The target was the antibiotic biosynthesis monooxygenase from Gemmatimonadota.

Target sequence: MPRTLTMSRVRVRAGAEGDYLAAIRELAALHEARGRHLWVFRGAGRPGRFLECSESRDADTHRTVAPATDGERRLEARIRAVAEYEPEAWDLWEEVRSES

Starting nanobody, numbered sequentially along the chain: QVQLVESGGGSVQAGGSLRLSCAASGSISSLKIFGWFRQAPGKEREGVAALITRNGDTYYADSVKGRFTVSLDNAKNTVYLQMNSLKPEDTALYYCAAKTKIDHYIFSDLGYDYWGQGTQVTVSA

Structure prediction before any mutation:
Amino acid sequence: MPRTLTMSRVRVRAGAEGDYLAAIRELAALHEARGRHLWVFRGAGRPGRFLECSESRDADTHRTVAPATDGERRLEARIRAVAEYEPEAWDLWEEVRSES
Amino acid sequence: QVQLVESGGGSVQAGGSLRLSCAASGSISSLKIFGWFRQAPGKEREGVAALITRNGDTYYADSVKGRFTVSLDNAKNTVYLQMNSLKPEDTALYYCAAKTKIDHYIFSDLGYDYWGQGTQVTVSA
Repeated sequence: MPRTLTMSRVRVRAGAEGDYLAAIRELAALHEARGRHLWVFRGAGRPGRFLECSESRDADTHRTVAPATDGERRLEARIRAVAEYEPEAWDLWEEVRSES
Repeated sequence: QVQLVESGGGSVQAGGSLRLSCAASGSISSLKIFGWFRQAPGKEREGVAALITRNGDTYYADSVKGRFTVSLDNAKNTVYLQMNSLKPEDTALYYCAAKTKIDHYIFSDLGYDYWGQGTQVTVSA
């Protein structure tokens, strides 16, 4: 099964970058236990713009999502308060390998 | 505003199949994700299946993967849940739900803006 990725472009409200980064760091830690690895990149020269890259060992791991805990629900509410995601956020990409 | 109406629930013996329908009406162009949830007596509501309207991608809870299939008929604005190889533990009230914003949790019920009334599915041994 090919390794999979989502790339999510995020717009963060002016003045809320610190709150966003704090929440997304906590989210990344929680996602690690679910087999998902999350990296966040700042848009160079673009205040308030970020790229979230979430990677999983395969599409099944990426698509099979356990129910959110109360802590995860609260984190999502914190992120939603300050950030908006572009529509492509859920587009799934698969790694292309040169070997069979 | 969006209205969601489920139908197709009923009683079936273990191993059987049912197809649930969820008809969507109103401001449906704003909907990003359709989800199916279920709630058994004495249990918390849990996500079962979801479909992303933008690209048709689907997500399933581990407990139903390989047995349930979610699909969307855009012409009828109707979401389906095909349930095969049903088990007694699938007995629950099944809800259709819809989400207008993208976030990190496809099966968090708090992220869904619109909900149907539910349709009962009962699976006997």

However plausible they look, the structures and binding effects described here were all computed, and none was measured.

## H104Y and G111E

The predicted effect of H104Y with G111E on affinity was detrimental. In CDR3 of the starting design, H104 lay against target L27, E76, I79 and Y85 and hydrogen-bonded to E52, E76 and Y85, while the backbone of G111 bonded to target R80. The variant could not be placed reliably, so neither mutation could be singled out. The starting design remained the template.

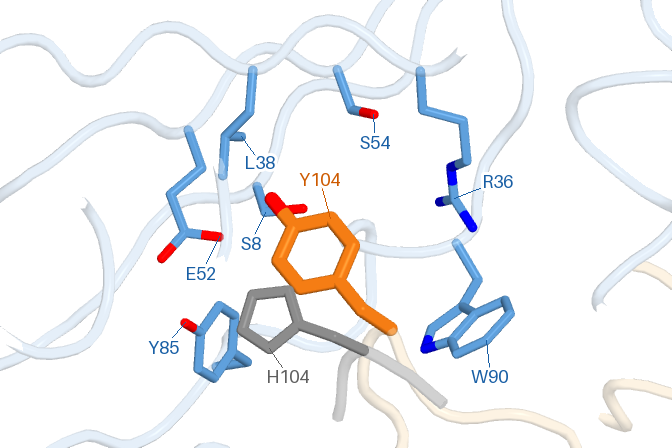
H104Y laid onto the earlier pose near target E52, Y85 and W90, with the old side chain in gray, the new one in orange and target residues in blue. Throughout, dashed lines are the polar contacts of just the one model drawn; some don't hold up in repeat predictions, and the text doesn't count them.

## R54P and S108Q

With R54P and S108Q, binding was expected to fall far below that of the template. R54, in CDR2, had rested on target P87 and E88 and formed salt bridges with E88 and D91. S108, in CDR3, had only grazed target A68 and R73. Proline removes the charge and restricts the backbone, which may have mattered, but no dependable model emerged to separate the two mutations.

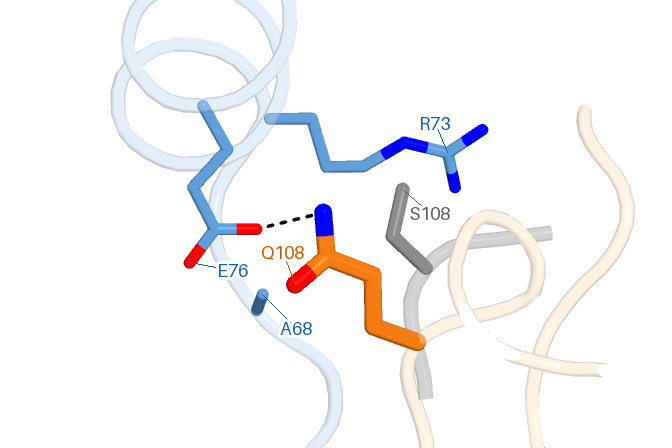
S108Q with target A68, R73 and E76.

## H104F

When it came to H104F alone, predicted binding got worse, and the position of the binder was again uncertain. Phenylalanine is larger than histidine and cannot make its side-chain hydrogen bonds to target E52 and Y85. Along with the tyrosine variant, this suggested that a six-membered aromatic ring suited the site poorly.

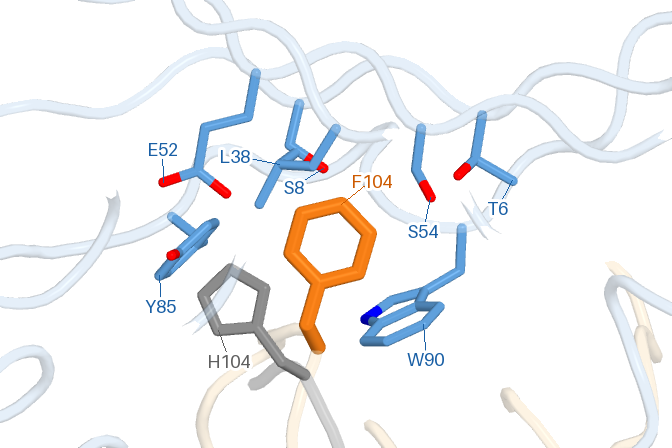
H104F among target residues including L38, E52, Y85 and W90.

## R54Y

Predicted binding with R54Y held, and the template was kept. Tyrosine gave up the salt bridges but lay along target P87, E88 and D91, hydrogen-bonding to D91 and to the backbone of that loop. Some CDR3 packing was lost, including binder I102 against target W90. A positive charge at position 54 appeared dispensable when other contacts replaced it.

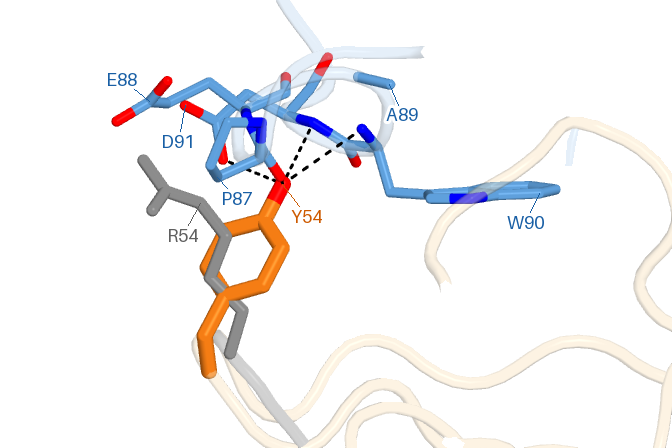
R54Y beside the target loop from P87 to D91.

## R54H

One would have expected the R54H variant to bind about as tightly as the template. Histidine contacted target E88 and D91 and hydrogen-bonded to D91. Like tyrosine, it seemed to stand in for arginine by offering a flat surface and a donor to this acidic loop. With nothing gained, R54 stayed.

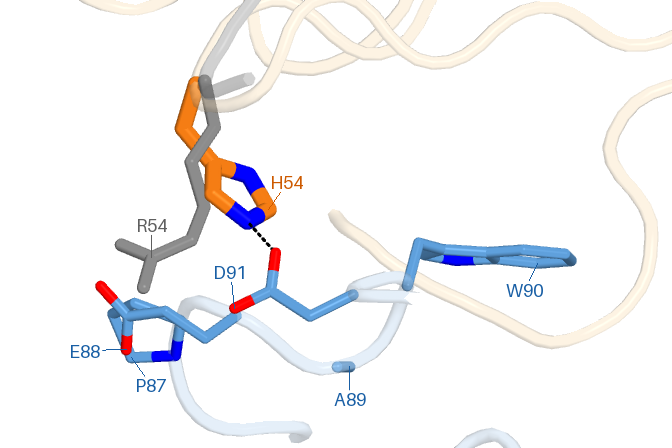
R54H with target P87, E88, A89, W90 and D91.

## S108I

The computed effect of S108I on affinity was unfavorable. Isoleucine pressed against target A68 and R73, which serine had hardly reached. However, binder Y59 lost contact with target W90, I106 lost target V65, and R54 lost its salt bridge to target E88. The branched side chain may have gained local packing at the expense of the wider fit.

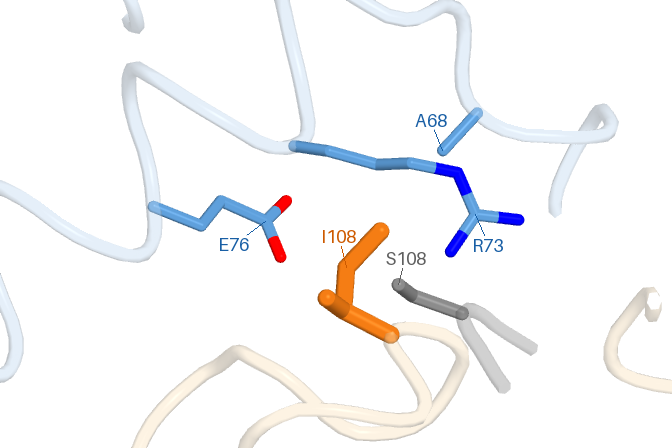
S108I next to target A68, R73 and E76.

## I106F

With I106F in CDR3, binding was expected to stay level with the template. Isoleucine had sat against target V65 and W90, whereas phenylalanine merely brushed V65. Binder D103 and H104 picked up contacts with target Y85 and W90, respectively, while binder Y59 lost W90. The gains and losses seemed to cancel, and the mutation was not adopted at this point.

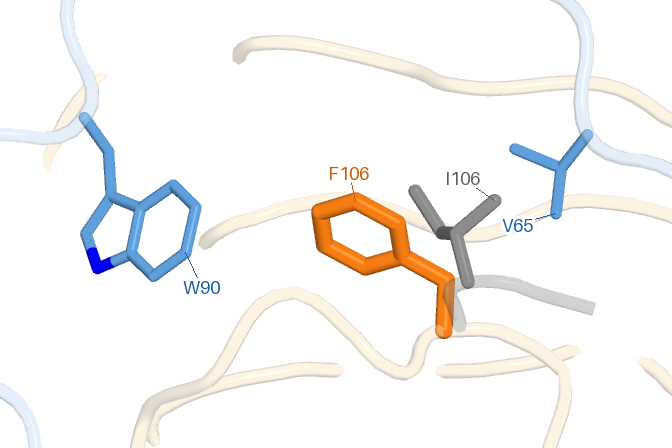
I106F with target V65 and W90.

## D57E and F107L

As for D57E with F107L, modelled binding got worse. In CDR2, E57 kept the salt bridge to target R63, and in CDR3, L107 still touched target V65. The binder shifted, though, separating its I52 from target W90 and its R54 from target P87 and breaking the R54 salt bridge to target E88. That shift may explain the decline, but it could not be assigned to either mutation.

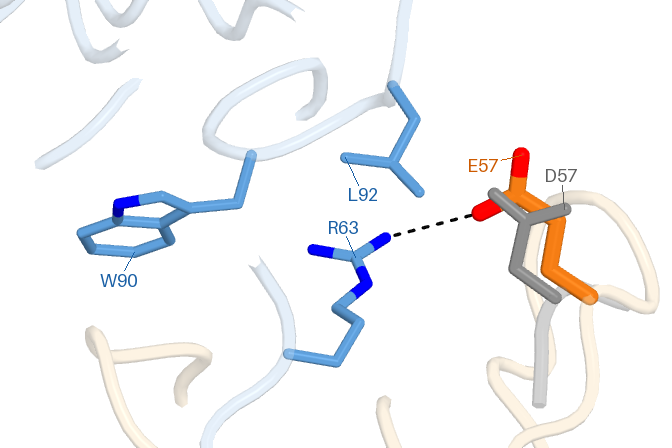
D57E with target R63, W90 and L92.

## Y105F

Predicted binding with Y105F improved, and this variant became the template. The CDR3 tyrosine had contacted target L27, A68, E72 and E76. Phenylalanine kept L27 and E76 but exchanged the others for L75 and I79. Without the hydroxyl, the ring apparently settled more easily among the aliphatic side chains of the target's helices. Binder Y59 also gained a hydrogen bond to target H62.

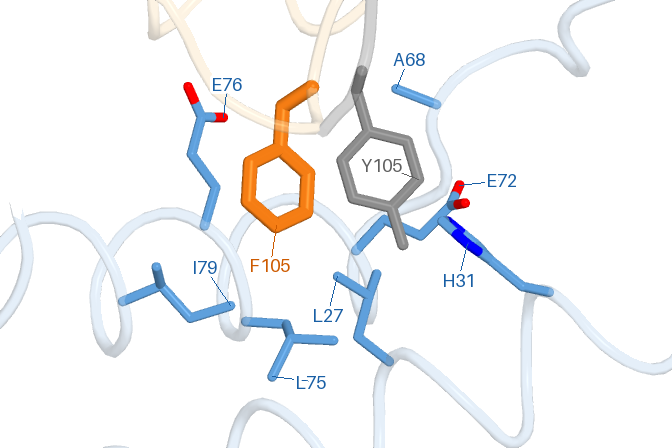
Y105F among target residues including L27, E72, L75, E76 and I79.

## K101D

One would have expected the K101D variant to bind more weakly than the template. In CDR3, K101 had been close to the like charge of target R80, and aspartate turned that into a salt bridge. Binder H104 lost contact with target W90, although binder I52 and I102 regained packing. The contacts did not explain the decline, a reminder that a new salt bridge need not help.

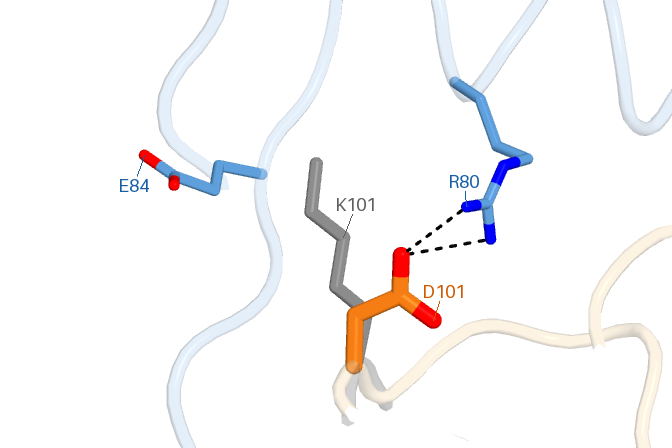
K101D with target R80 and E84.

## F105K

The predicted effect of F105K on affinity was strongly detrimental, and no trustworthy complex was obtained. The mutation replaced the ring lying among target L27, L75, E76 and I79 with a flexible, charged chain. Although target E76 was nearby, this largely hydrophobic site probably could not repay the cost of stripping water from a lysine.

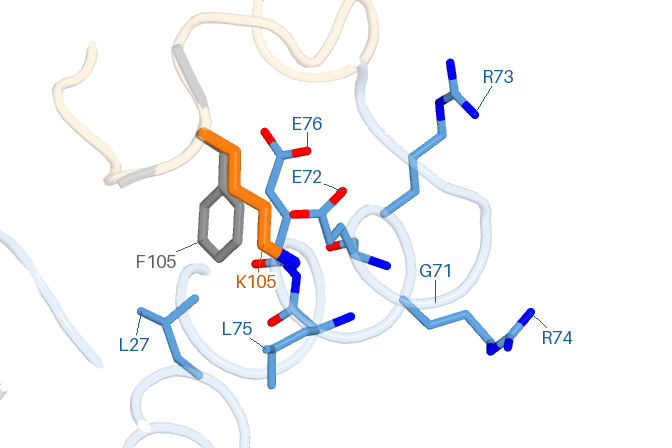
F105K laid onto the earlier pose, near target residues including L27, E72, L75 and E76.

## H104P

With H104P, binding was expected to rise above that of the template. Histidine had contacted target L27, Y85 and W90 and hydrogen-bonded to E52 and Y85, while proline simply rested against Y85. Elsewhere, binder I52 regained target W90, I102 regained target P87, and K99 and K101 no longer sat close to target R80.

The histidine's hydrogen bonds were therefore not essential. A compact ring that stiffens CDR3 may have fitted where the bulkier aromatics had not, although those were tried before Y105F. The new template carried H104P and Y105F.

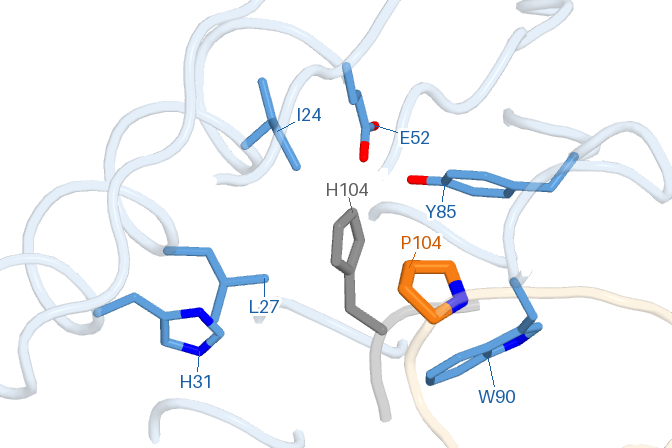
H104P with target residues including L27, E52, Y85 and W90.

## F107L

When F107L was tried alone, predicted binding got worse. Leucine still contacted target V65, but binder K99 came back near the like charge of target R80, and binder N55 traded a hydrogen bond to the target W90 backbone for one to D91. The broader phenylalanine ring may have supported the loop better. This also made F107L a plausible cause of the earlier decline with D57E.

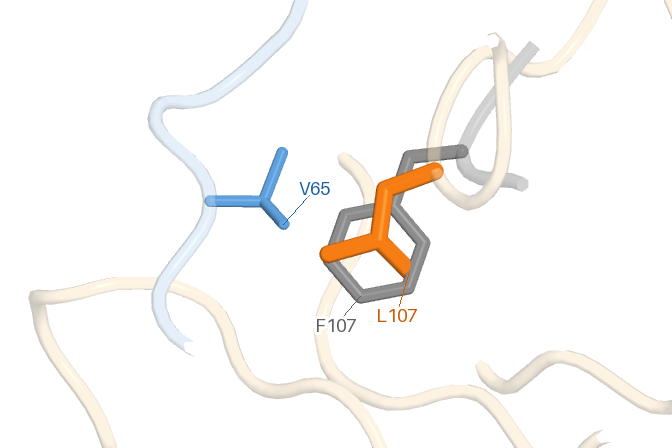
F107L beside target V65.

## T58W

Modelled binding with T58W held. In CDR2, threonine had scarcely reached target R63, and the new residue hydrogen-bonded to it through the backbone, which does not require tryptophan. Binder Y60 gained contact with target R63 and T64, while Y59 lost its hydrogen bond to target H62. The added bulk brought no clear benefit and was not kept.

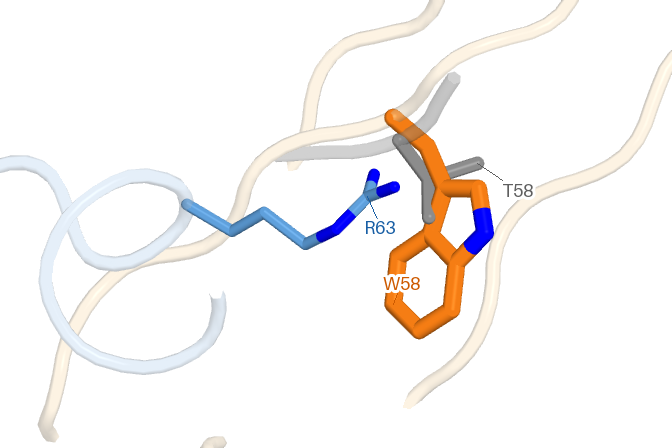
T58W beside target R63.

## R54Q

One would have expected the R54Q variant to bind far more weakly than the template. Arginine had covered target P87 and E88 and paired with D91, whereas glutamine made only glancing contact with P87. Binder N55 lost its bond to the target W90 backbone, and Y59 lost target H62. Since tyrosine and histidine had been tolerated earlier, the likely problem was losing hold of E88 and D91, more than losing the charge itself.

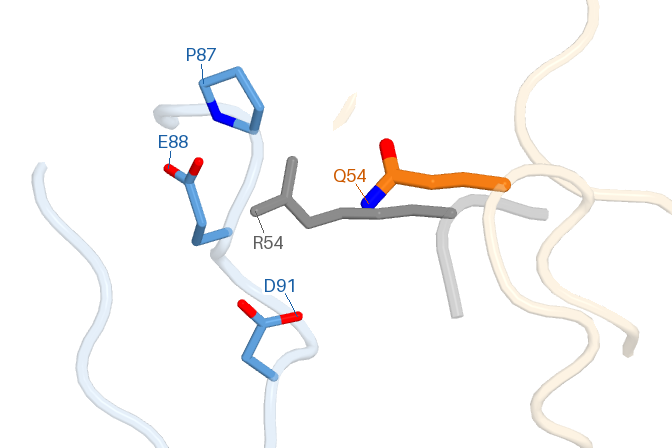
R54Q with target P87, E88 and D91.

## I52K and T58W

No effect on affinity was expected from I52K with T58W. In CDR2, lysine exchanged isoleucine's contact with target W90 for a salt bridge to D91 and a hydrogen bond to the A89 backbone. W58 leaned on target R63 and again bonded to it through the backbone. Meanwhile, binder D57 lost its salt bridge to R63 and sat near the like charge of target D91. The changes appeared to offset one another, and the template stayed.

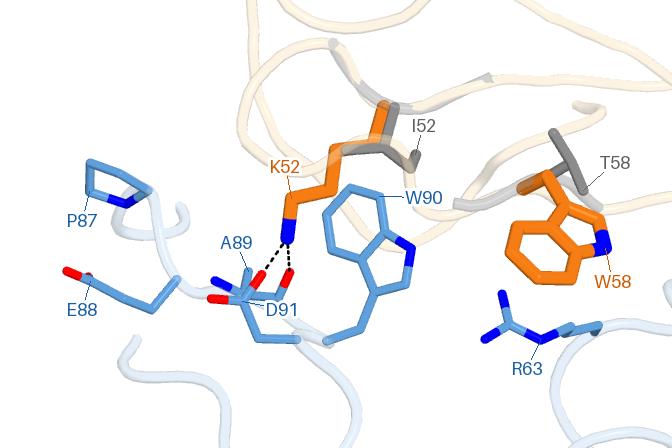
I52K and T58W with target R63 and the loop from P87 to D91.

## D57E and I106F

With D57E and I106F together, binding was expected to increase relative to the template, and both were carried forward. E57 preserved the salt bridge to target R63, and F106 lay against target W90 but gave up V65. Binder K101 gained a salt bridge to target E84, and N55 a hydrogen bond to target D91.

I106F had been neutral in the starting design, and D57E was never tried alone. The gain could have come from either mutation, from the pair, or from their fit with P104 and F105.

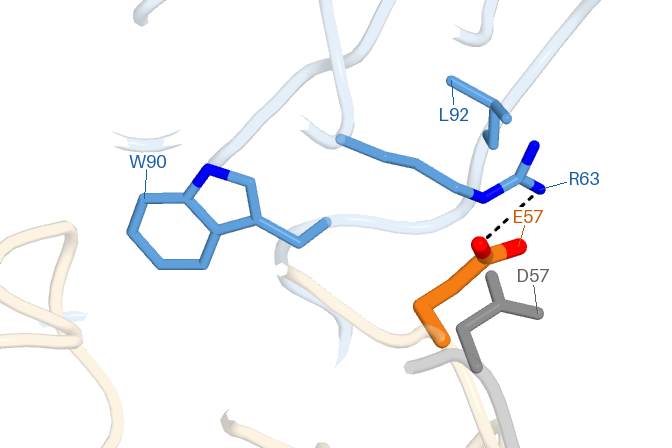
D57E with target R63, W90 and L92.

## K101Q and F105Y

When it came to K101Q with F105Y, predicted binding got much worse. Glutamine lost the salt bridge to target E84 and only skimmed R80. Tyrosine gained a hydrogen bond to target Y85 but lost L75, and binder L110 came away from target R73. Both mutations may have contributed, and neither was kept.

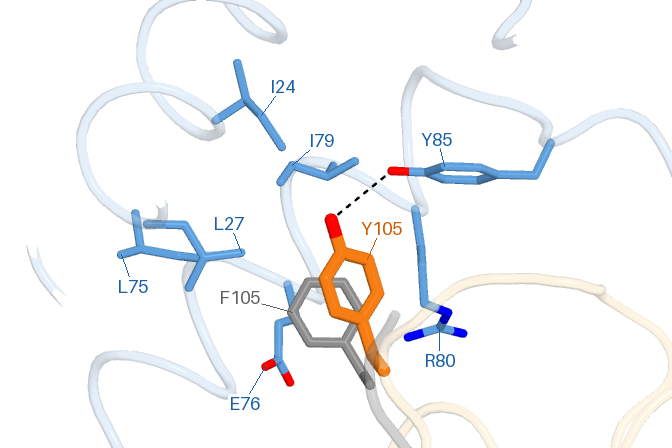
F105Y among target residues including L27, L75, I79 and Y85.

## F105Y and L110Y

Predicted binding with F105Y and L110Y worsened, so the template was unchanged. Y105 again hydrogen-bonded to target Y85, this time trading L75 and I79 for R80. In CDR3, Y110 kept leucine's contact with target R73, reached R80 and hydrogen-bonded to E76, but binder K101 lost its salt bridge to target E84. The mutations were not separated, though the result agreed with the earlier preference for phenylalanine at 105.

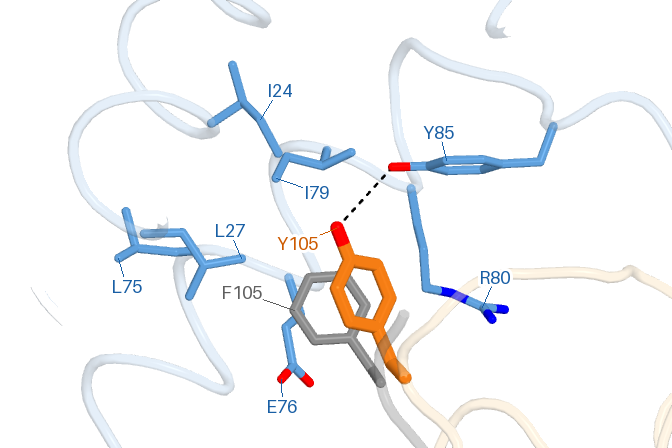
F105Y with target residues including L27, E76, R80 and Y85.

## The final design and the target's preferences

The best design carried D57E, H104P, Y105F and I106F. It was predicted to bind far better than the starting nanobody, with a confidently modelled interface.

Final sequence: QVQLVESGGGSVQAGGSLRLSCAASGSISSLKIFGWFRQAPGKEREGVAALITRNGETYYADSVKGRFTVSLDNAKNTVYLQMNSLKPEDTALYYCAAKTKIDPFFFSDLGYDYWGQGTQVTVSA

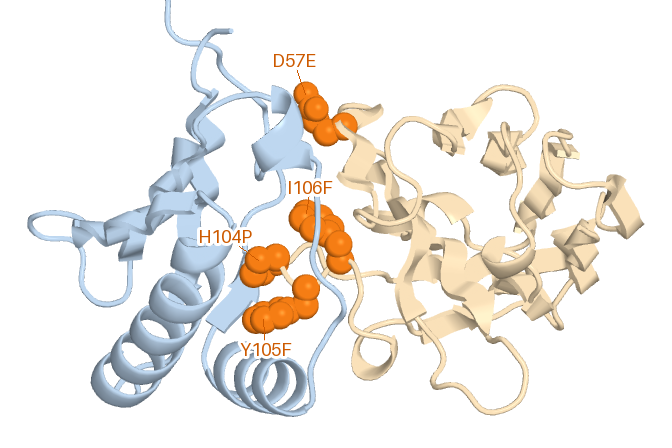
The whole final complex, with the target in pale blue, the binder in pale orange and the side chains that differ from the start as orange spheres.

The predictions favored a hydrophobic center in CDR3: phenylalanine at 105 against target L27, L75 and I79, compact proline at 104 against target Y85 and W90, and phenylalanine at 107 against target V65. Binder I52, I102 and F106 also gathered around target W90.

Around that center, they favored a residue at 54 able to cover target E88 and bond to D91, as arginine, tyrosine and histidine did. The final model also paired binder E57 with target R63, K101 with target E84, D103 with target R80, D109 with target R73, and K65 with target D60. The last three pairs were never tested by mutation.

The predictions argued against larger aromatics at 104, a hydroxyl or positive charge at 105, leucine at 107, isoleucine at 108, aspartate at 101 and glutamine at 54. Extra salt bridges or hydrogen bonds did not reliably help, and the favored designs combined nonpolar CDR3 packing with a CDR2 that stayed engaged with the target loop from P87 to D91.